# Editing a minibinder against a bacterial sulfurtransferase

The target is a bacterial rhodanese-related sulfurtransferase.

Target sequence: MHFSNRLTFETDCSDVFSSQASGEVDFVLVDVRGPKTYERGHVPGAINIPGRLISAEWLQAYPNTTLFVVYCAGPHCNGATKAAVKLAALGYPVKEMLGGVTGWLDEGFELSCAVEESTSSAIGCDC

Starting binder: SFLDLFTPEEREYVEQARADIAELIAMIRAGEAYTEEGMRLLYRVNYQMRRVAELYERRKAAQ

In silico complex, binder last:
Amino acid sequence: MHFSNRLTFETDCSDVFSSQASGEVDFVLVDVRGPKTYERGHVPGAINIPGRLISAEWLQAYPNTTLFVVYCAGPHCNGATKAAVKLAALGYPVKEMLGGVTGWLDEGFELSCAVEESTSSAIGCDC
Amino acid sequence: SFLDLFTPEEREYVEQARADIAELIAMIRAGEAYTEEGMRLLYRVNYQMRRVAELYERRKAAQ
Repeated sequence: MHFSNRLTFETDCSDVFSSQASGEVDFVLVDVRGPKTYERGHVPGAINIPGRLISAEWLQAYPNTTLFVVYCAGPHCNGATKAAVKLAALGYPVKEMLGGVTGWLDEGFELSCAVEESTSSAIGCDC
Repeated sequence: SFLDLFTPEEREYVEQARADIAELIAMIRAGEAYTEEGMRLLYRVNYQMRRVAELYERRKAAQ
């Protein structure tokens, strides 16, 4: 059981995974890393919005009520925090998924990637 | 504005990408984004967004 009163701007990999498994997803999961890194392996169901592209113009299609859950490579990366600040400044509700890709893998969860069967090493993917 | 940087054909592509994002959001809210069809839309949106980023950078550099 998670203590939901810890922080309003943070969530964790287990909560995201449980929401996806139950189908009770009310957020847009966003990988803020570069597109090549996203293609090599990303959290299933994440879209890629590199942090440098976050702007009002880029996000026009997203209603202002959209809850974003953002992540980066891991706890050593401040890209998710920077992206969350930008999204909040644009008026979006936002949470950071703590641990990023590193935390996701540490929980034993799998990544999605753009691979042709099991030849992912040829394109640099470890999924 | 942002769209003013684009040709009419590029603008149509940007508008299609925006419409596909709206559809993806609707699928997420319906619990359907992680179905096979929802994942196809997700990857289409990701491809479209990369193309829009490339077009934007090209047009910005031409100013």

All structures described here, and all gains, losses and unchanged outcomes, are computed rather than measured.

## 1. V52W

Binder V52, on helix 2, rests against target W58 and is enlarged to tryptophan. Predicted binding is weaker, so the starting design stays. The new ring still meets only W58, suggesting that the extra bulk finds nothing useful to fill.

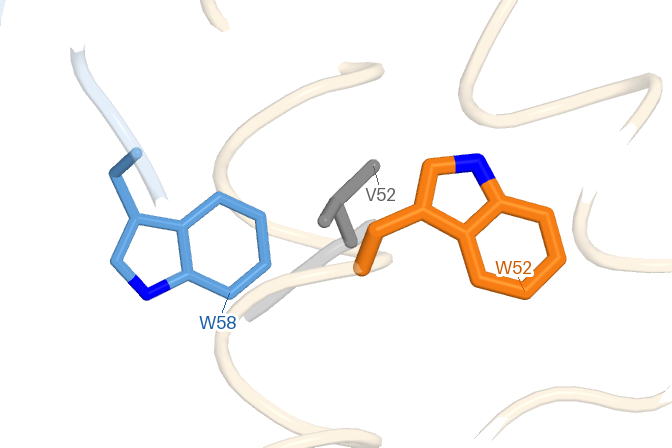
V52W beside target W58, with the old side chain gray, the new one orange and the target blue. The close-ups each come from a single predicted structure, whose polar contacts are dashed; a bond that most other predictions lack is treated as absent in the text.

## 2. L42T and A53E

On helix 2, L42 touches target G45 and I47, and A53 touches target W58. Replacing them with threonine and glutamate is predicted to be helpful, and this variant becomes the best design so far.

The binder repositions, with T42 grazing target A46 and I47, and E53 lying against target P35 and L53. Glutamate's longer reach may suit this surface, but neither edit can be credited alone.

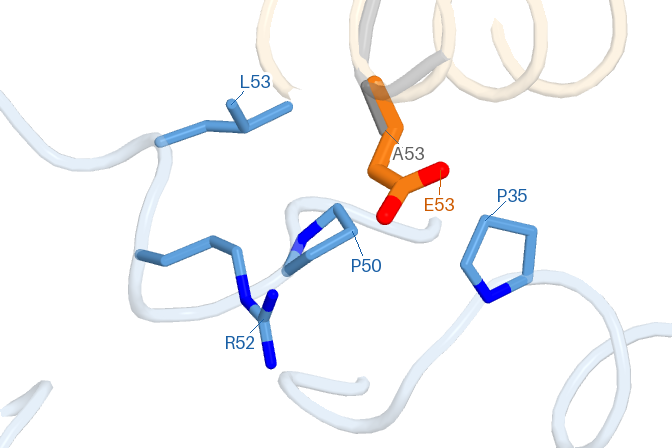
A53E near target P35, P50, R52 and L53, with the old binder overlaid on the new pose.

## 3. I21A

Helix 1 residue I21, which contacts target Y62, is trimmed to alanine. The predicted effect is strongly negative, and isoleucine stays. A21 only brushes target A61 and Y62, probably because a methyl group cannot provide the same hydrophobic cover for the aromatic ring.

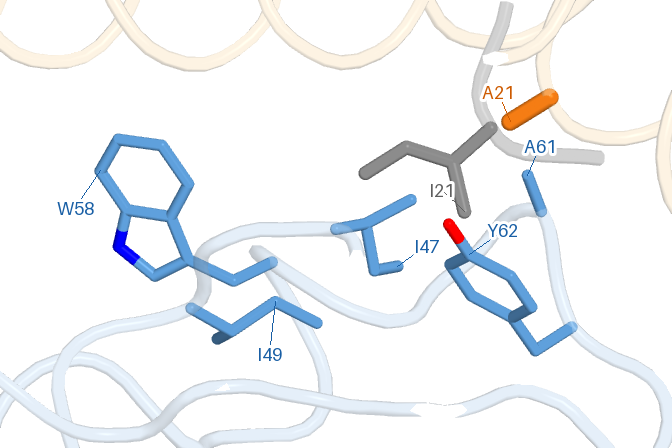
I21A among target I47, I49, W58, A61 and Y62.

## 4. Y56R

Arginine replaces Y56, a helix 2 residue lying against target R52 and L53. Predicted binding is much weaker, so the edit is dropped.

R56 forms a salt bridge with target E57, but the binder moves, and its F2 and R18 both lose target W58. The new charge pair apparently cannot repay the lost packing.

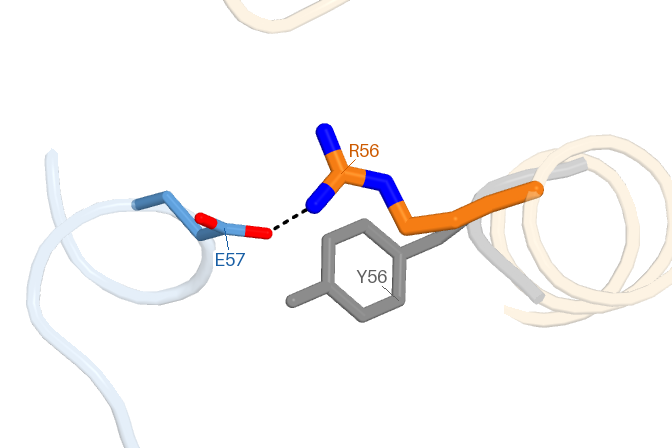
Y56R and target E57, with the old binder superimposed on the new pose.

## 5. I25Y and R50S

I25 on helix 1 touches target V28, Y62 and T66, while R50 on helix 2 touches target P35 and forms a salt bridge with target E39. Changing them to tyrosine and serine is predicted to be harmful, and neither edit is kept.

In an altered pose, Y25 trades target T66 for P63, and S50 only skims target R52 and L53. The lost salt bridge or the bulkier ring could be responsible.

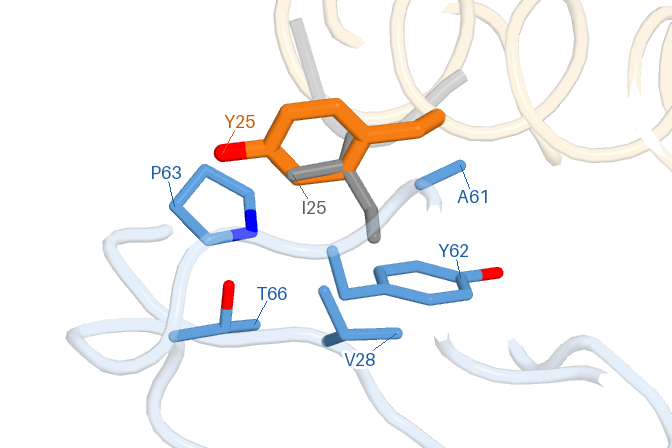
I25Y with target V28, A61, Y62, P63 and T66.

## 6. R18I

R18 on helix 1 contacts target W58, A61 and Y62, with a backbone hydrogen bond to Y62. With isoleucine there, predicted binding is far weaker, so arginine remains.

I18 touches target E57 and W58 but no longer A61 or Y62. A short, branched side chain seems unable to span this loop as arginine does.

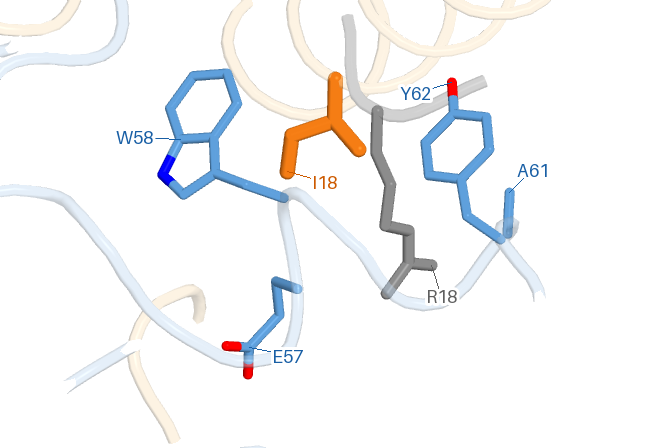
R18I beside target E57, W58, A61 and Y62.

## 7. A22R

A22, a helix 1 residue touching target Y62, becomes arginine. The predicted effect is positive, and the edit joins L42T and A53E in the best design so far.

The binder resettles, and R22 hydrogen-bonds to target Q60 while leaning on A61. Binder I21 also gains target A61. The long side chain and its polar tip likely give helix 1 another hold on this loop.

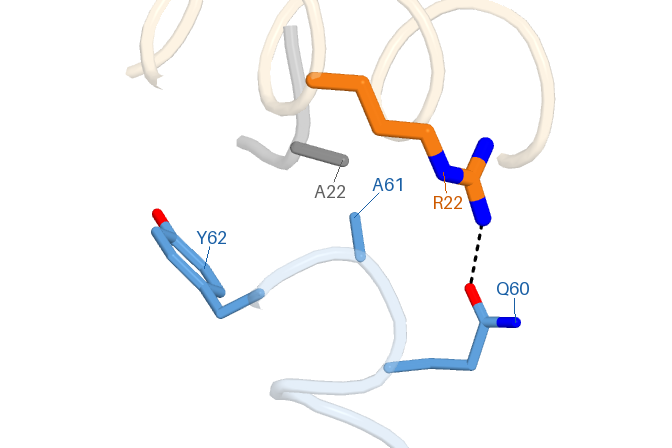
A22R with target Q60, A61 and Y62.

## 8. Y43V and N46F

On helix 2, Y43 hydrogen-bonds to the target's H42 and G45 backbone, and N46 to the target's Y38 and the backbone of A46 and N48. Substituting valine and phenylalanine leaves predicted binding about the same, and the pair is not adopted.

The binder shifts, bringing V43 against target A114 and F46 against target P35, Y38, E39, N48 and A114. Broader packing may offset the lost hydrogen bonds.

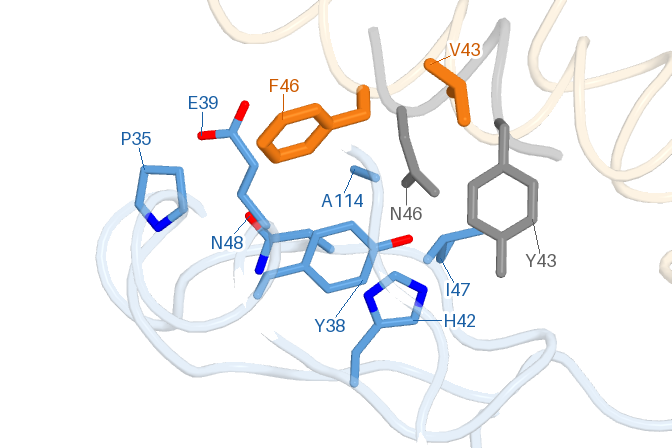
Y43V and N46F amid target P35, Y38, E39, H42, I47, N48 and A114.

## 9. R50H

Histidine replaces R50 on helix 2, the salt-bridge partner of target E39. Predicted binding is stronger, making this variant the best design so far.

H50 sits against target P35 and Y38 and hydrogen-bonds to target N48. Binder L24, T42 and V45 also gain contact with target I47. A compact ring that both packs and hydrogen-bonds appears to suit this site better than a flexible charged chain.

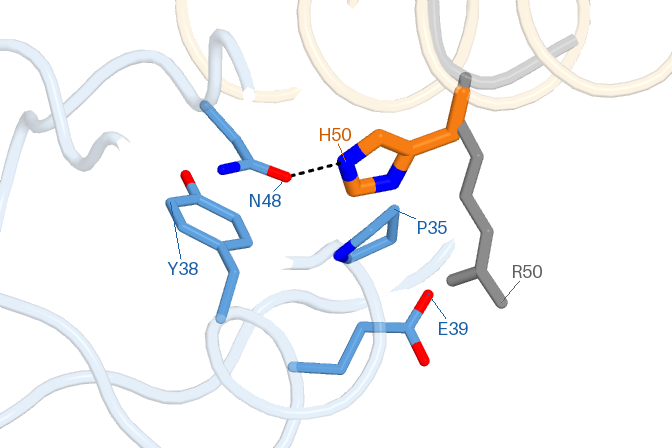
R50H near target P35, Y38, E39 and N48.

## 10. I21H

I21 on helix 1, now touching target A61 and Y62, is changed to histidine. The edit is predicted to be very harmful and is discarded. The complex cannot be modelled reliably, so contacts offer no explanation, though a polar ring may be a poor match for this hydrophobic spot.

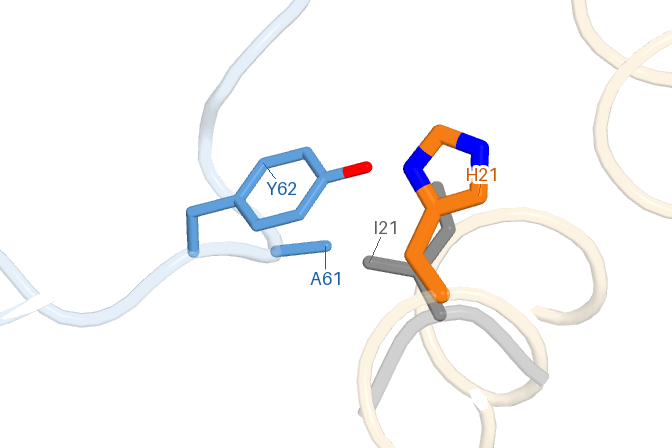
I21H with target A61 and Y62.

## 11. R29I

R29 on helix 1 hydrogen-bonds to target T65. Exchanging it for isoleucine is predicted to be harmless but brings no gain, so arginine stays. I29 makes no lasting contact with the target, which suggests that the hydrogen bond contributes little.

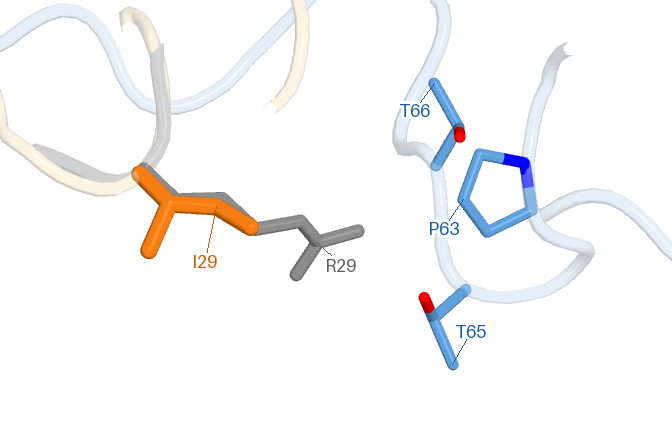
R29I near target P63, T65 and T66.

## 12. R44V

Valine replaces R44, a helix 2 residue without a consistent target partner. The predicted effect is neutral, and the edit is not carried forward. Some contacts change elsewhere, but V44 does not engage the target either, so this position probably matters little to the interface.

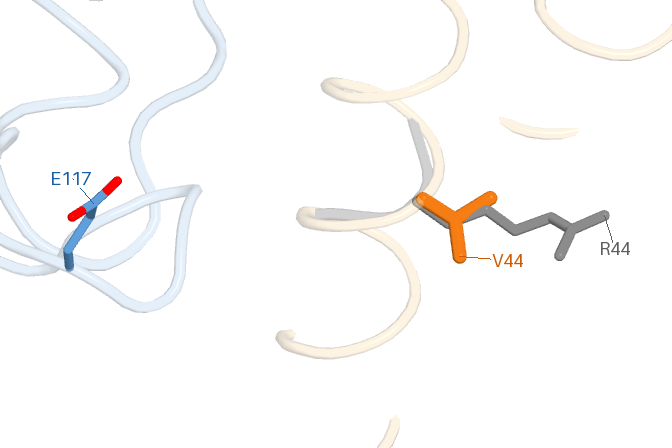
R44V and target E117.

## 13. I21L

I21, on helix 1 against target A61 and Y62, becomes its isomer leucine. Predicted binding is much weaker, and isoleucine is retained.

L21 keeps Y62 but loses A61, and binder R18 loses target Q60 and A61. Taken with the alanine and histidine variants, this suggests that the site needs isoleucine's particular branching as well as its size and hydrophobicity.

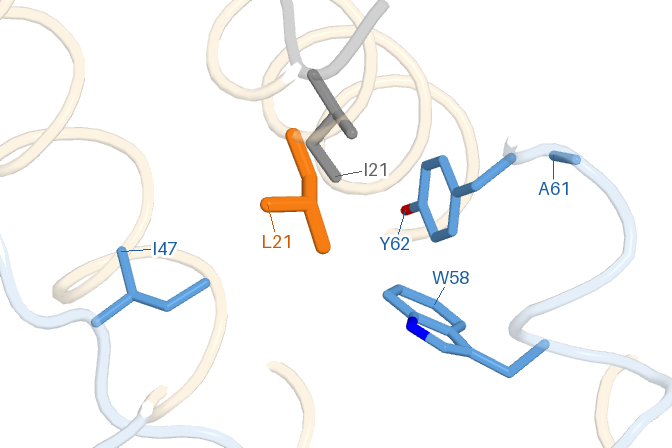
I21L among target I47, W58, A61 and Y62.

## 14. N46V

N46 on helix 2 touches target Y38 and I47 and hydrogen-bonds to Y38 and the nearby target backbone. With valine instead, predicted binding is essentially unchanged, and asparagine stays. V46 keeps the packing without those hydrogen bonds, implying that they are dispensable when a similarly sized nonpolar group fills the space.

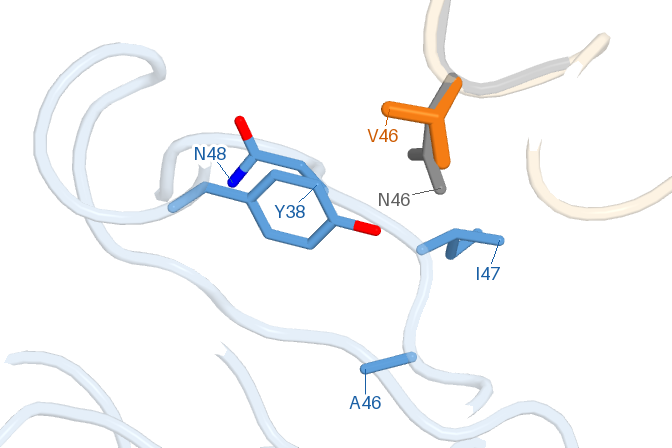
N46V beside target Y38, A46, I47 and N48.

## 15. N46Q and E57A

This helix 2 variant lengthens N46, hydrogen-bonded to target Y38, A46 and N48, and trims binder E57, which forms a salt bridge with target R52. The predicted effect is strongly negative, and both edits are dropped.

Q46 touches target Y38, I47 and N48 without the hydrogen bonds, while A57 has no stable partner. Since position 46 tolerates valine, the lost salt bridge is a plausible cause, but a poor fit of glutamine cannot be excluded.

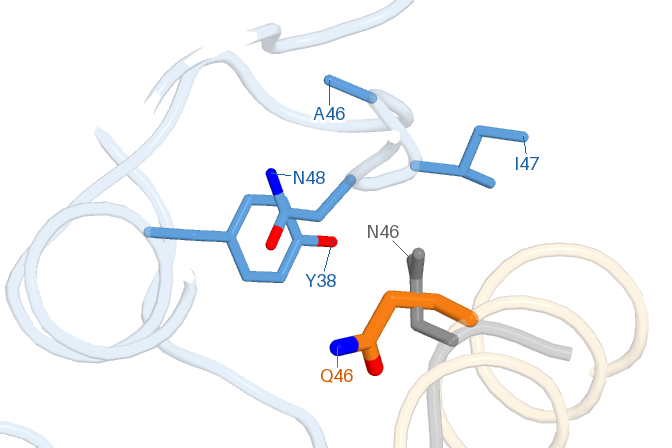
N46Q with target Y38, A46, I47 and N48.

## 16. L24V and I28V

On helix 1, L24 contacts target I47 and I28 contacts target D26. Shortening both to valine is predicted to be very harmful, so neither edit is kept.

Binder V24 still reaches target I47, and binder V28 touches target D26, F27 and V28. These local contacts do not explain the decline, although binder R18's loss of target Q60 and A61 hints that helix 1 sits less favorably.

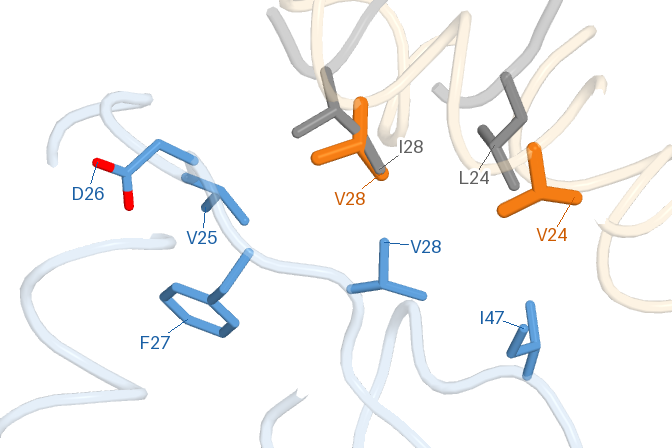
L24V and I28V near target V25, D26, F27, V28 and I47.

## What this target wants from a binder

The best design overall carries A22R, L42T, R50H and A53E. Its predicted binding is far stronger than the starting design's, and its interface is modelled with confidence.

Final binder: SFLDLFTPEEREYVEQARADIRELIAMIRAGEAYTEEGMRLTYRVNYQMHRVEELYERRKAAQ

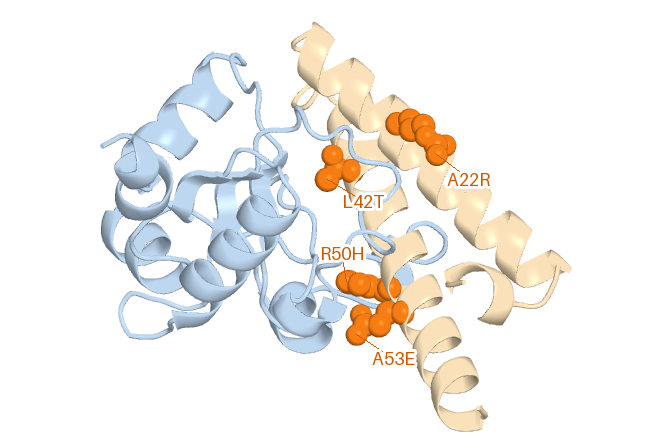
The final complex, with the target pale blue, the binder pale orange and the side chains changed from the start as orange spheres.

On helix 1, the predictions favor isoleucine at 21 against target A61 and Y62, flanked by long arginines at 18 and 22 that hydrogen-bond to target Q60. They disfavor shrinking or reshaping I21, placing isoleucine at 18, and shortening L24 and I28 together.

On helix 2, they favor a compact, hydrogen-bonding ring at 50 beside target P35, Y38 and N48. They also favor the pairing of T42, against target G45 and I47, with E53, which in the final model joins binder E57 in forming salt bridges to target R52. Keeping that E57 looks prudent, though it is never edited alone. Beside target W58, valine is preferred to tryptophan at 52, and tyrosine to arginine at 56. Binder positions 29, 44 and 46 are more forgiving, each accepting a branched nonpolar side chain with little predicted change.